# Mutating a nanobody against Helicobacter mustelae MarR

The target is the putative transcriptional regulator MarR from Helicobacter mustelae.

Target sequence: MEQSHTQESIAVLENNDIIKKIFAIEKKVRAIIVESLRQFDIGFEQAKLLMILEAHEQKSKEAIHAKRIAEILCKDKTTISRAIQVLEGKGLILCQKGSGDKRAIEISLTKEGKRLVGIVYNVKIHHIQKFHQHFTQEEKENLTRLLSHLLEILE

Starting nanobody, numbered sequentially along the chain: QVKLEESGGGLVQAGGSLRLSCAASGSTALLLSIGWFRQAPGKEREFVADILLSNGSPYYADSVKGRFTIYRDNYKNTVYLQMNSLKPEDTAVYYCNAESFFGGLNYWGQGTQVTVSS

This is the structural model for those sequences.
Amino acid sequence: MEQSHTQESIAVLENNDIIKKIFAIEKKVRAIIVESLRQFDIGFEQAKLLMILEAHEQKSKEAIHAKRIAEILCKDKTTISRAIQVLEGKGLILCQKGSGDKRAIEISLTKEGKRLVGIVYNVKIHHIQKFHQHFTQEEKENLTRLLSHLLEILE
Amino acid sequence: QVKLEESGGGLVQAGGSLRLSCAASGSTALLLSIGWFRQAPGKEREFVADILLSNGSPYYADSVKGRFTIYRDNYKNTVYLQMNSLKPEDTAVYYCNAESFFGGLNYWGQGTQVTVSS
Repeated sequence: MEQSHTQESIAVLENNDIIKKIFAIEKKVRAIIVESLRQFDIGFEQAKLLMILEAHEQKSKEAIHAKRIAEILCKDKTTISRAIQVLEGKGLILCQKGSGDKRAIEISLTKEGKRLVGIVYNVKIHHIQKFHQHFTQEEKENLTRLLSHLLEILE
Repeated sequence: QVKLEESGGGLVQAGGSLRLSCAASGSTALLLSIGWFRQAPGKEREFVADILLSNGSPYYADSVKGRFTIYRDNYKNTVYLQMNSLKPEDTAVYYCNAESFFGGLNYWGQGTQVTVSS
């Protein structure tokens, strides 16, 4: 578990190779998820919305409001409304007026929406298992420690 | 990984107030939210409130809206639940919950008992 001598040379020349690799990893993770859902013609942001709904439904039987989803995703109301319209049109979510506040739009997963979230979950598990197969426990602990430290200094 | 320690539970008369605390430690940089669930004897665990760690945005179950306030202390990585106008039906074990990045991964505290007597 040693630093690459080639990595050190590149880091000297560029000053931010670690940050560039983090971005590259994020792009690969995003692509993996999008590819797993190619048959359903939904993008990464739409998949995130479905994952939020599933996470909420595992914690609460109350439907989540569209405005809460917008807050979680850091998106404006119009952007979320468009995504909701697409997902509802594909039969993946159900939209209803709130039982308490009729102006609030409540959103929940349909049976097909839950099935798609399951596909994403299985893809995540597969790649986590692959990660465990390619690294020793010590390497994983060191990587986690270093990444956590990096997160702290970037705040 | 992530440890959650709850405190602040106890016995209070109806109409009274309590403040619960949840201190998070460990790998907390990747947490999306910290919040509270409760479970009364013989009932399923139910959502009470949570707060987004990115911007402090709170979210409440309808049954507690207007009576409970969730907020965070940025200095101590601690989330508080101020419970006002308590009712006997609020009696439950209250569990801190933290949700991490990538959905579906949850951490739970051991729980703190809240009892509201008439």

All structures here are computed, so every effect on binding is a prediction and not a measurement.

## 1. p.Ile51Gln

With p.Ile51Gln in the nanobody's CDR2, computed binding stays about level. Both isoleucine and glutamine only graze the target's Arg68, so the new amide apparently finds little to do. Elsewhere, nanobody Trp108 settles against target Lys59, while nanobody Glu46 comes near the like-charged target Glu62. The starting design remains the reference.

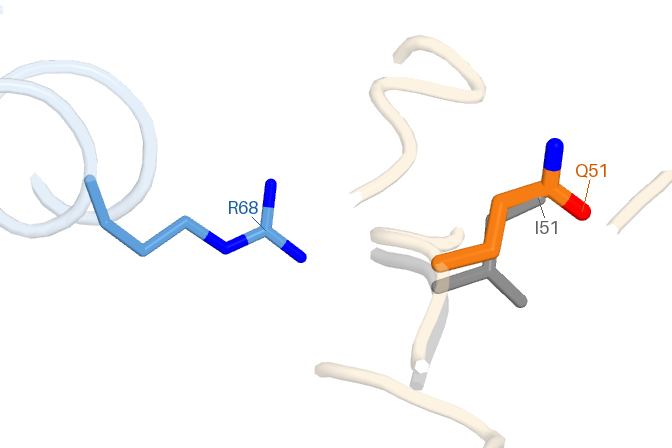
Close-up of p.Ile51Gln near target Arg68, with the old side chain in gray, the new one in orange and target residues in blue. Throughout, dashed lines are the polar contacts of just the one model drawn; the text counts only contacts that most of the models share.

## 2. p.Tyr59Trp

The CDR2 mutation p.Tyr59Trp comes out ahead in the prediction. Tyrosine hydrogen-bonds to the backbone of target His65 and rests on Arg68. Tryptophan gives up that bond but lies against His65, Lys67 and Arg68, probably because its broader ring covers more of these side chains. Nanobody Asn106 also gains a hydrogen bond to the backbone of target Ala55, and nanobody Trp108 meets target Lys59. This mutant becomes the reference.

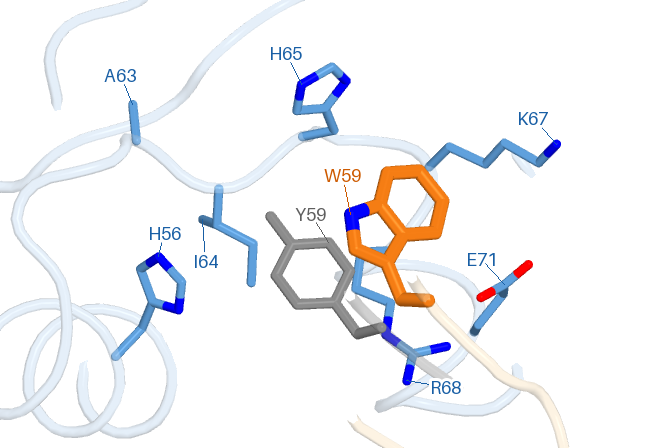
The p.Tyr59Trp site, with target residues including His65, Lys67 and Arg68.

## 3. p.Ser57Tyr

Computed binding goes down sharply with p.Ser57Tyr, also in CDR2. In the reference, serine hydrogen-bonds to target Arg68 and Glu71, and its backbone bonds to Arg68 as well. The mutant has no reliable modeled pose, so its contacts are unknown, but an aromatic ring may be too bulky here. Ser57 stays.

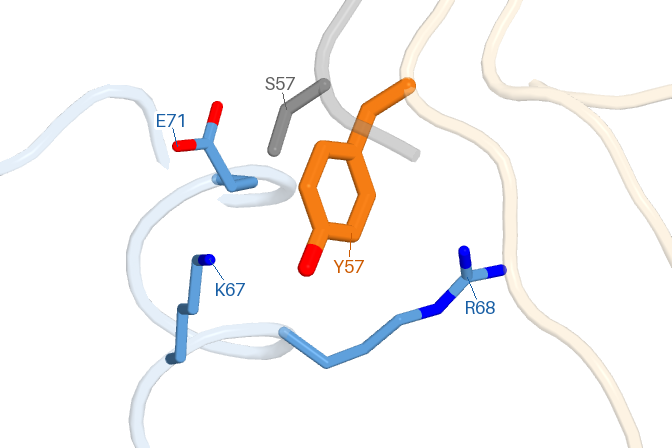
The p.Ser57Tyr mutation beside target Lys67, Arg68 and Glu71.

## 4. p.Ser57Ala

The prediction for p.Ser57Ala is essentially a tie with the reference. Alanine keeps the backbone bond to target Arg68 but loses the side-chain bonds to Arg68 and Glu71. The link from nanobody Asn106 to target Ala55 also disappears. That this costs so little suggests that small size and backbone placement matter more than the hydroxyl. The reference is unchanged.

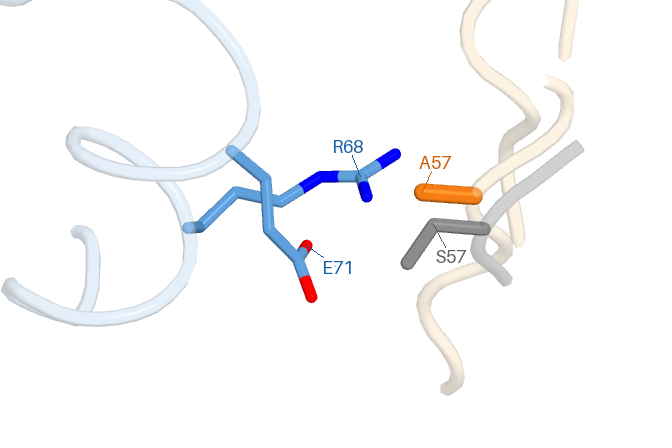
Target Arg68 and Glu71 next to p.Ser57Ala.

## 5. p.Ser57Thr

The p.Ser57Thr mutant falls far behind in the prediction. Threonine has a hydroxyl that could in principle reach target Arg68 and Glu71, yet no dependable pose emerges. Since alanine is tolerated, a plausible explanation is that branching next to the backbone crowds the site or distorts the loop. Serine is retained.

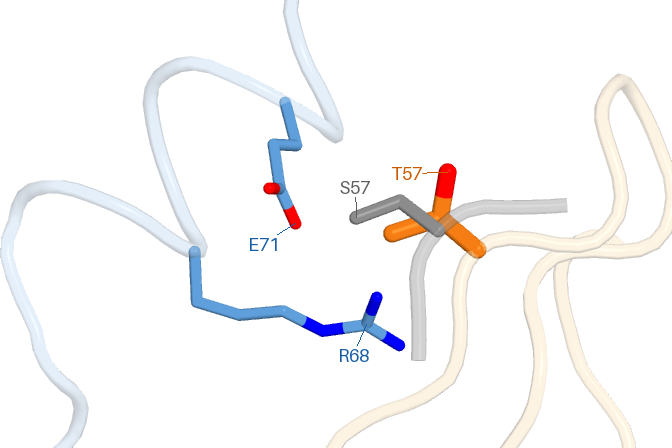
A view of p.Ser57Thr with target Arg68 and Glu71.

## 6. p.Pro58Thr

One position along CDR2, p.Pro58Thr lowers computed binding. Proline only brushes target Arg68, and threonine just as lightly touches Arg68 and Glu71. The more telling change is next door, where nanobody Ser57 loses its backbone bond to Arg68. Proline's rigid ring may hold the loop in shape for that bond. Pro58 stays.

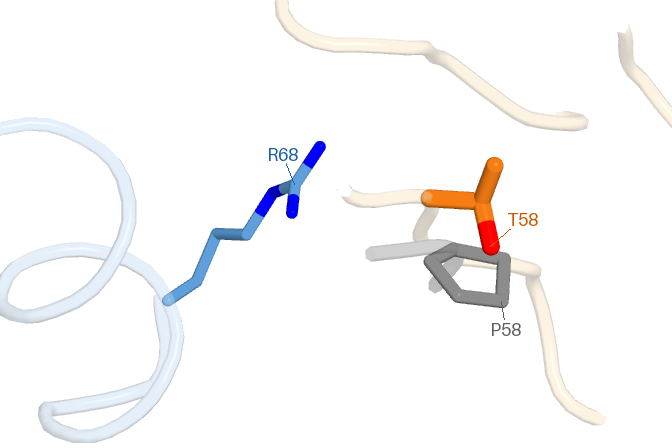
The p.Pro58Thr site near target Arg68.

## 7. p.Asp50Glu and p.Asn106Val

Combining p.Asp50Glu in CDR2 with p.Asn106Val in CDR3 sends computed binding steeply down. In the reference, Asp50 forms a salt bridge with target Arg68, and Asn106 bonds to the backbone of target Ala55. Glutamate keeps the charge but is longer, while valine has no side-chain group for hydrogen bonding. With two changes and no trustworthy pose, neither can be singled out. Both are dropped.

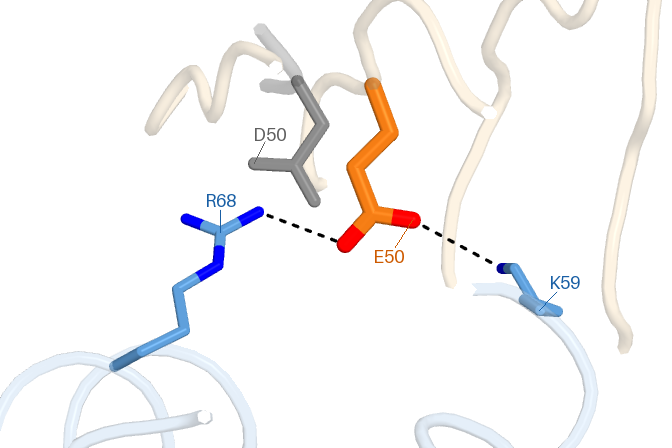
The p.Asp50Glu mutation with target Lys59 and Arg68.

## 8. p.Trp59Val

With p.Trp59Val, the nanobody comes out far behind in the prediction. Tryptophan's contacts with target His65, Lys67 and Arg68 give way to an uncertain pose. Valine is hydrophobic too, but probably too short to cover this patch as an aromatic ring can. The reference keeps Trp59.

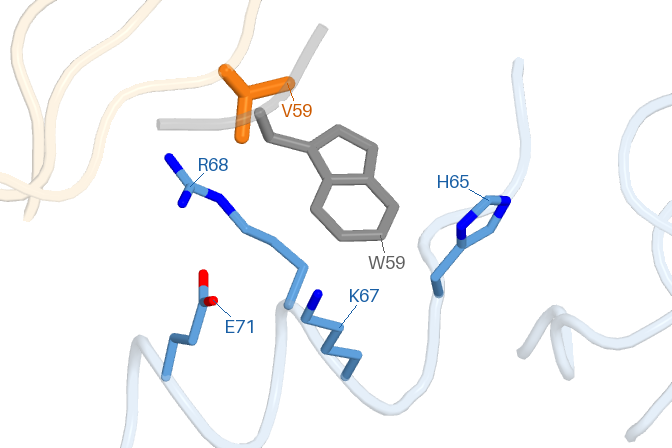
The p.Trp59Val site facing target His65, Lys67, Arg68 and Glu71.

## 9. p.Leu52Arg

A large drop in computed binding follows p.Leu52Arg in CDR2. Leucine nestles against target Arg68, Glu71 and Ile72, whereas the mutant cannot be placed with confidence. Arginine might have paired with Glu71, but its length probably suits this spot poorly, and its charge could be repelled by Arg68. Leu52 stays.

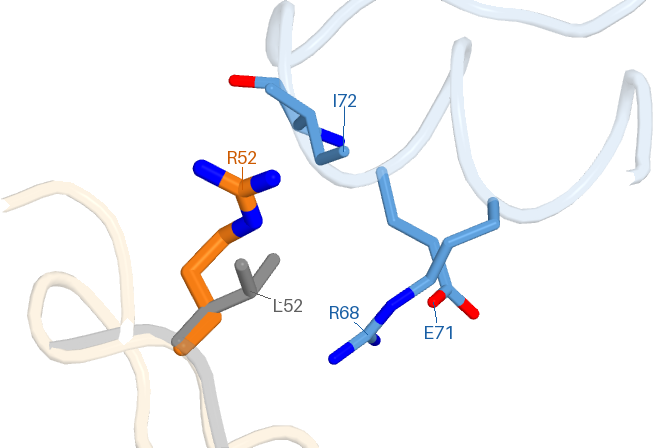
The p.Leu52Arg mutant laid onto the earlier design's pose, with target Arg68, Glu71 and Ile72.

## 10. p.Ser57Glu and p.Phe101Tyr

The pair p.Ser57Glu and p.Phe101Tyr ends up far behind in the prediction. Ser57 bonds to target Arg68 and Glu71, while Phe101 in CDR3 has no consistent target contact, and the mutant yields no convincing pose. A longer, acidic residue beside Glu71 is a reasonable suspect, though the effect of Tyr101 is not separated out. Neither mutation is kept.

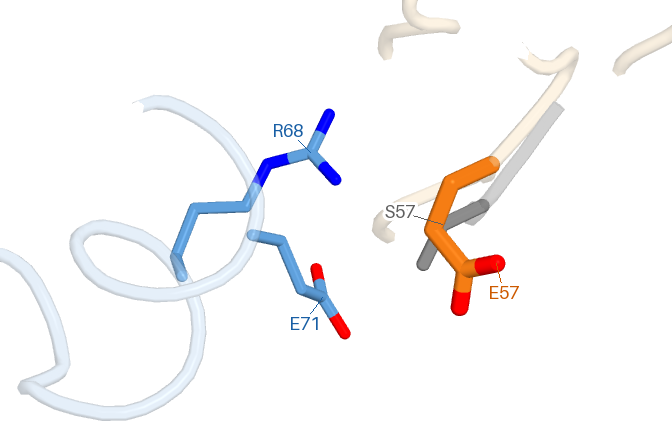
The p.Ser57Glu mutation beside target Arg68 and Glu71.

## 11. p.Ser57Asp and p.Gly103Glu

Computed binding goes down heavily when p.Ser57Asp is paired with p.Gly103Glu. Again the modeled pose is unreliable. Aspartate adds bulk and negative charge where serine bonds to target Glu71. Glutamate replaces a CDR3 glycine that only skims target Lys124, and could restrict the loop's shape. Either or both may be responsible, and the reference stands.

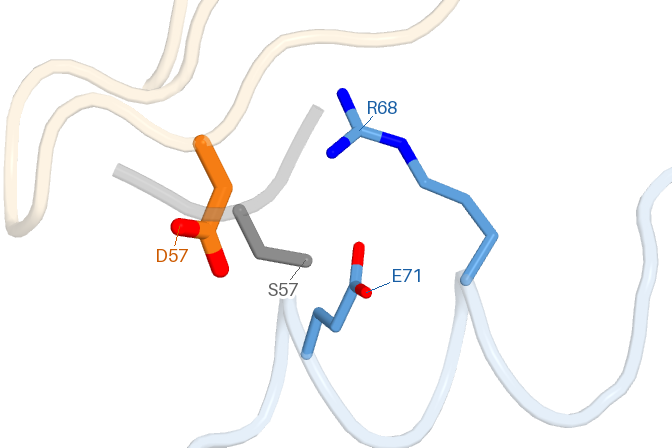
Target Arg68 and Glu71 around p.Ser57Asp.

## 12. p.Leu32Ile and p.Ser33Met

Together, p.Leu32Ile and p.Ser33Met in CDR1 come out ahead in the prediction. Beforehand, Leu32 rests on target Ile72 and Ser33 hardly reaches target Lys59. Afterward, Ile32 only grazes Ile72, and Met33 takes over the packing against it. A long, flexible, nonpolar side chain plausibly fits Ile72 well, but neither mutation is tested alone, so the credit belongs to the pair. Both enter the reference.

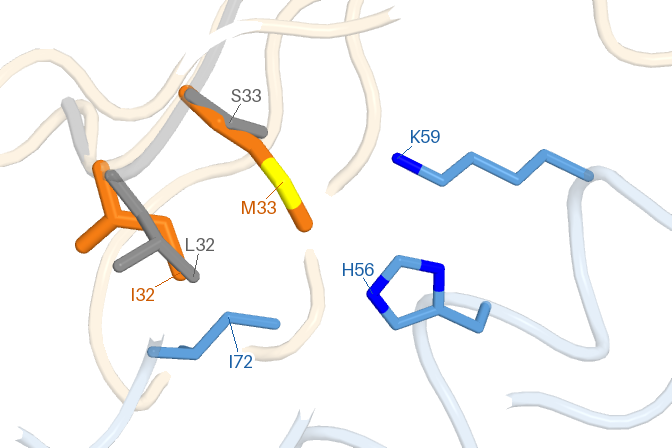
The p.Leu32Ile and p.Ser33Met mutations with target His56, Lys59 and Ile72.

## 13. p.Leu52Phe

The p.Leu52Phe mutation brings computed binding down a long way. Phenylalanine preserves the nonpolar character of the leucine that sits against target Arg68, Glu71 and Ile72, but gives no credible pose. Taken with the arginine result, this suggests a space that fits leucine and has little room for anything larger. Leucine remains.

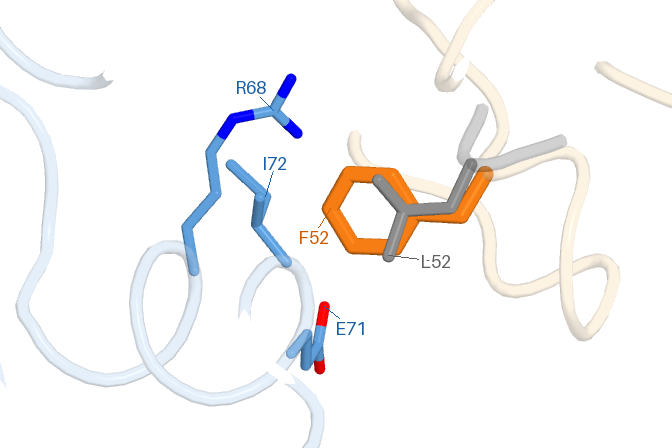
The p.Leu52Phe site against target Arg68, Glu71 and Ile72.

## 14. p.Asp50Thr

On its own, p.Asp50Thr leaves the nanobody far behind in the prediction. Neutral threonine cannot reproduce aspartate's salt bridge with target Arg68, and the pose becomes uncertain. A short acidic side chain seems important here, which would also fit the earlier glutamate result, although that mutant carries a second change. Asp50 is retained.

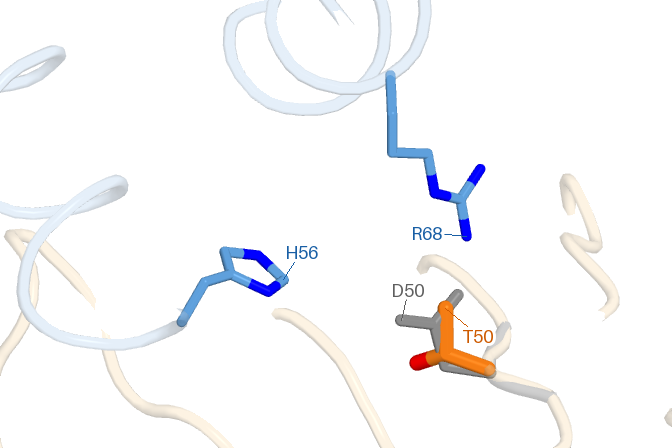
The p.Asp50Thr mutant laid onto the earlier design's pose, with target His56 and Arg68.

## 15. p.Trp59Tyr

Restoring the original residue with p.Trp59Tyr makes computed binding go down. Tyrosine hydrogen-bonds to target His65 and still leans on Arg68, but lacks tryptophan's packing against His65 and Lys67. The same preference thus holds with the altered CDR1, suggesting that broad coverage is worth more here than the hydrogen bond. Trp59 stays.

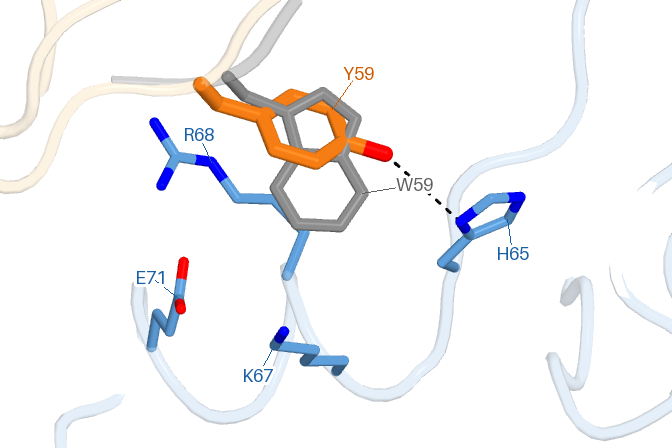
A view of p.Trp59Tyr with target His65, Lys67, Arg68 and Glu71.

## 16. p.Gly104Asp

Computed binding goes up with p.Gly104Asp in CDR3. Glycine makes only glancing contact with target Ala55, whereas aspartate forms a salt bridge with target Lys124. The nanobody's framework gains contacts too: Phe37 meets target Ser60, Arg45 bonds to the backbone of target Gln58, and the Phe47 backbone bonds to target Glu62. Meanwhile, nanobody Phe101 loses a contact with target Lys48. The new charge pair probably helps, perhaps along with these wider shifts. This mutant becomes the reference.

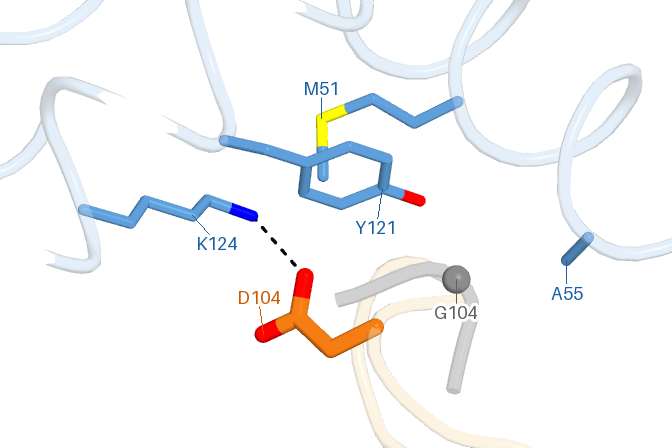
The p.Gly104Asp site with target Met51, Ala55, Tyr121 and Lys124.

## What the predictions favor against MarR

The best design overall carries p.Leu32Ile, p.Ser33Met, p.Tyr59Trp and p.Gly104Asp. It comes out far ahead of the start in the prediction, and its interface is modeled with confidence.

Final nanobody: QVKLEESGGGLVQAGGSLRLSCAASGSTALLIMIGWFRQAPGKEREFVADILLSNGSPWYADSVKGRFTIYRDNYKNTVYLQMNSLKPEDTAVYYCNAESFFGDLNYWGQGTQVTVSS

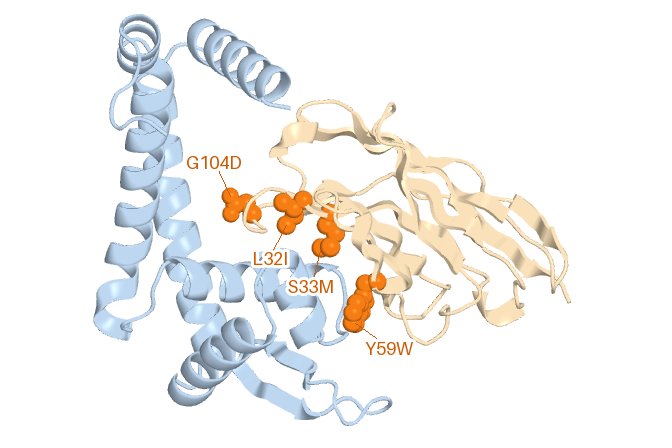
The whole final complex, with the target in pale blue, the nanobody in pale orange and side chains that differ from the start as orange spheres.

The predictions favor a closely fitted CDR2 around target Arg68. On the nanobody, that means a short acid at 50 for the salt bridge, leucine at 52, a small serine or alanine at 57, proline at 58 and a broad aromatic at 59, with tryptophan the best of those tried. Beyond CDR2, they favor Ile32 with Met33 beside target Ile72, and aspartate at 104 opposite target Lys124.

Target Lys59 is another hub in the model, contacted by nanobody Phe37, Arg45, Asn97, Glu99, Asn106 and Trp108, with Glu99 supplying a salt bridge. Nanobody Glu44 pairs with target Lys61, and nanobody Phe102 lies against target Phe44 and Lys48. These positions are not tested individually, so their importance is inferred from contacts alone.

The changes to avoid, according to the predictions, are larger side chains at nanobody position 52, bulky or branched ones at 57, and the loss of Asp50's charge, Pro58's rigidity or the ring at 59. Acids at 57 are also suspect, though seen only in double mutants. Overall, the models favor acids that reach this target's basic side chains, supported by packing that matches the available space.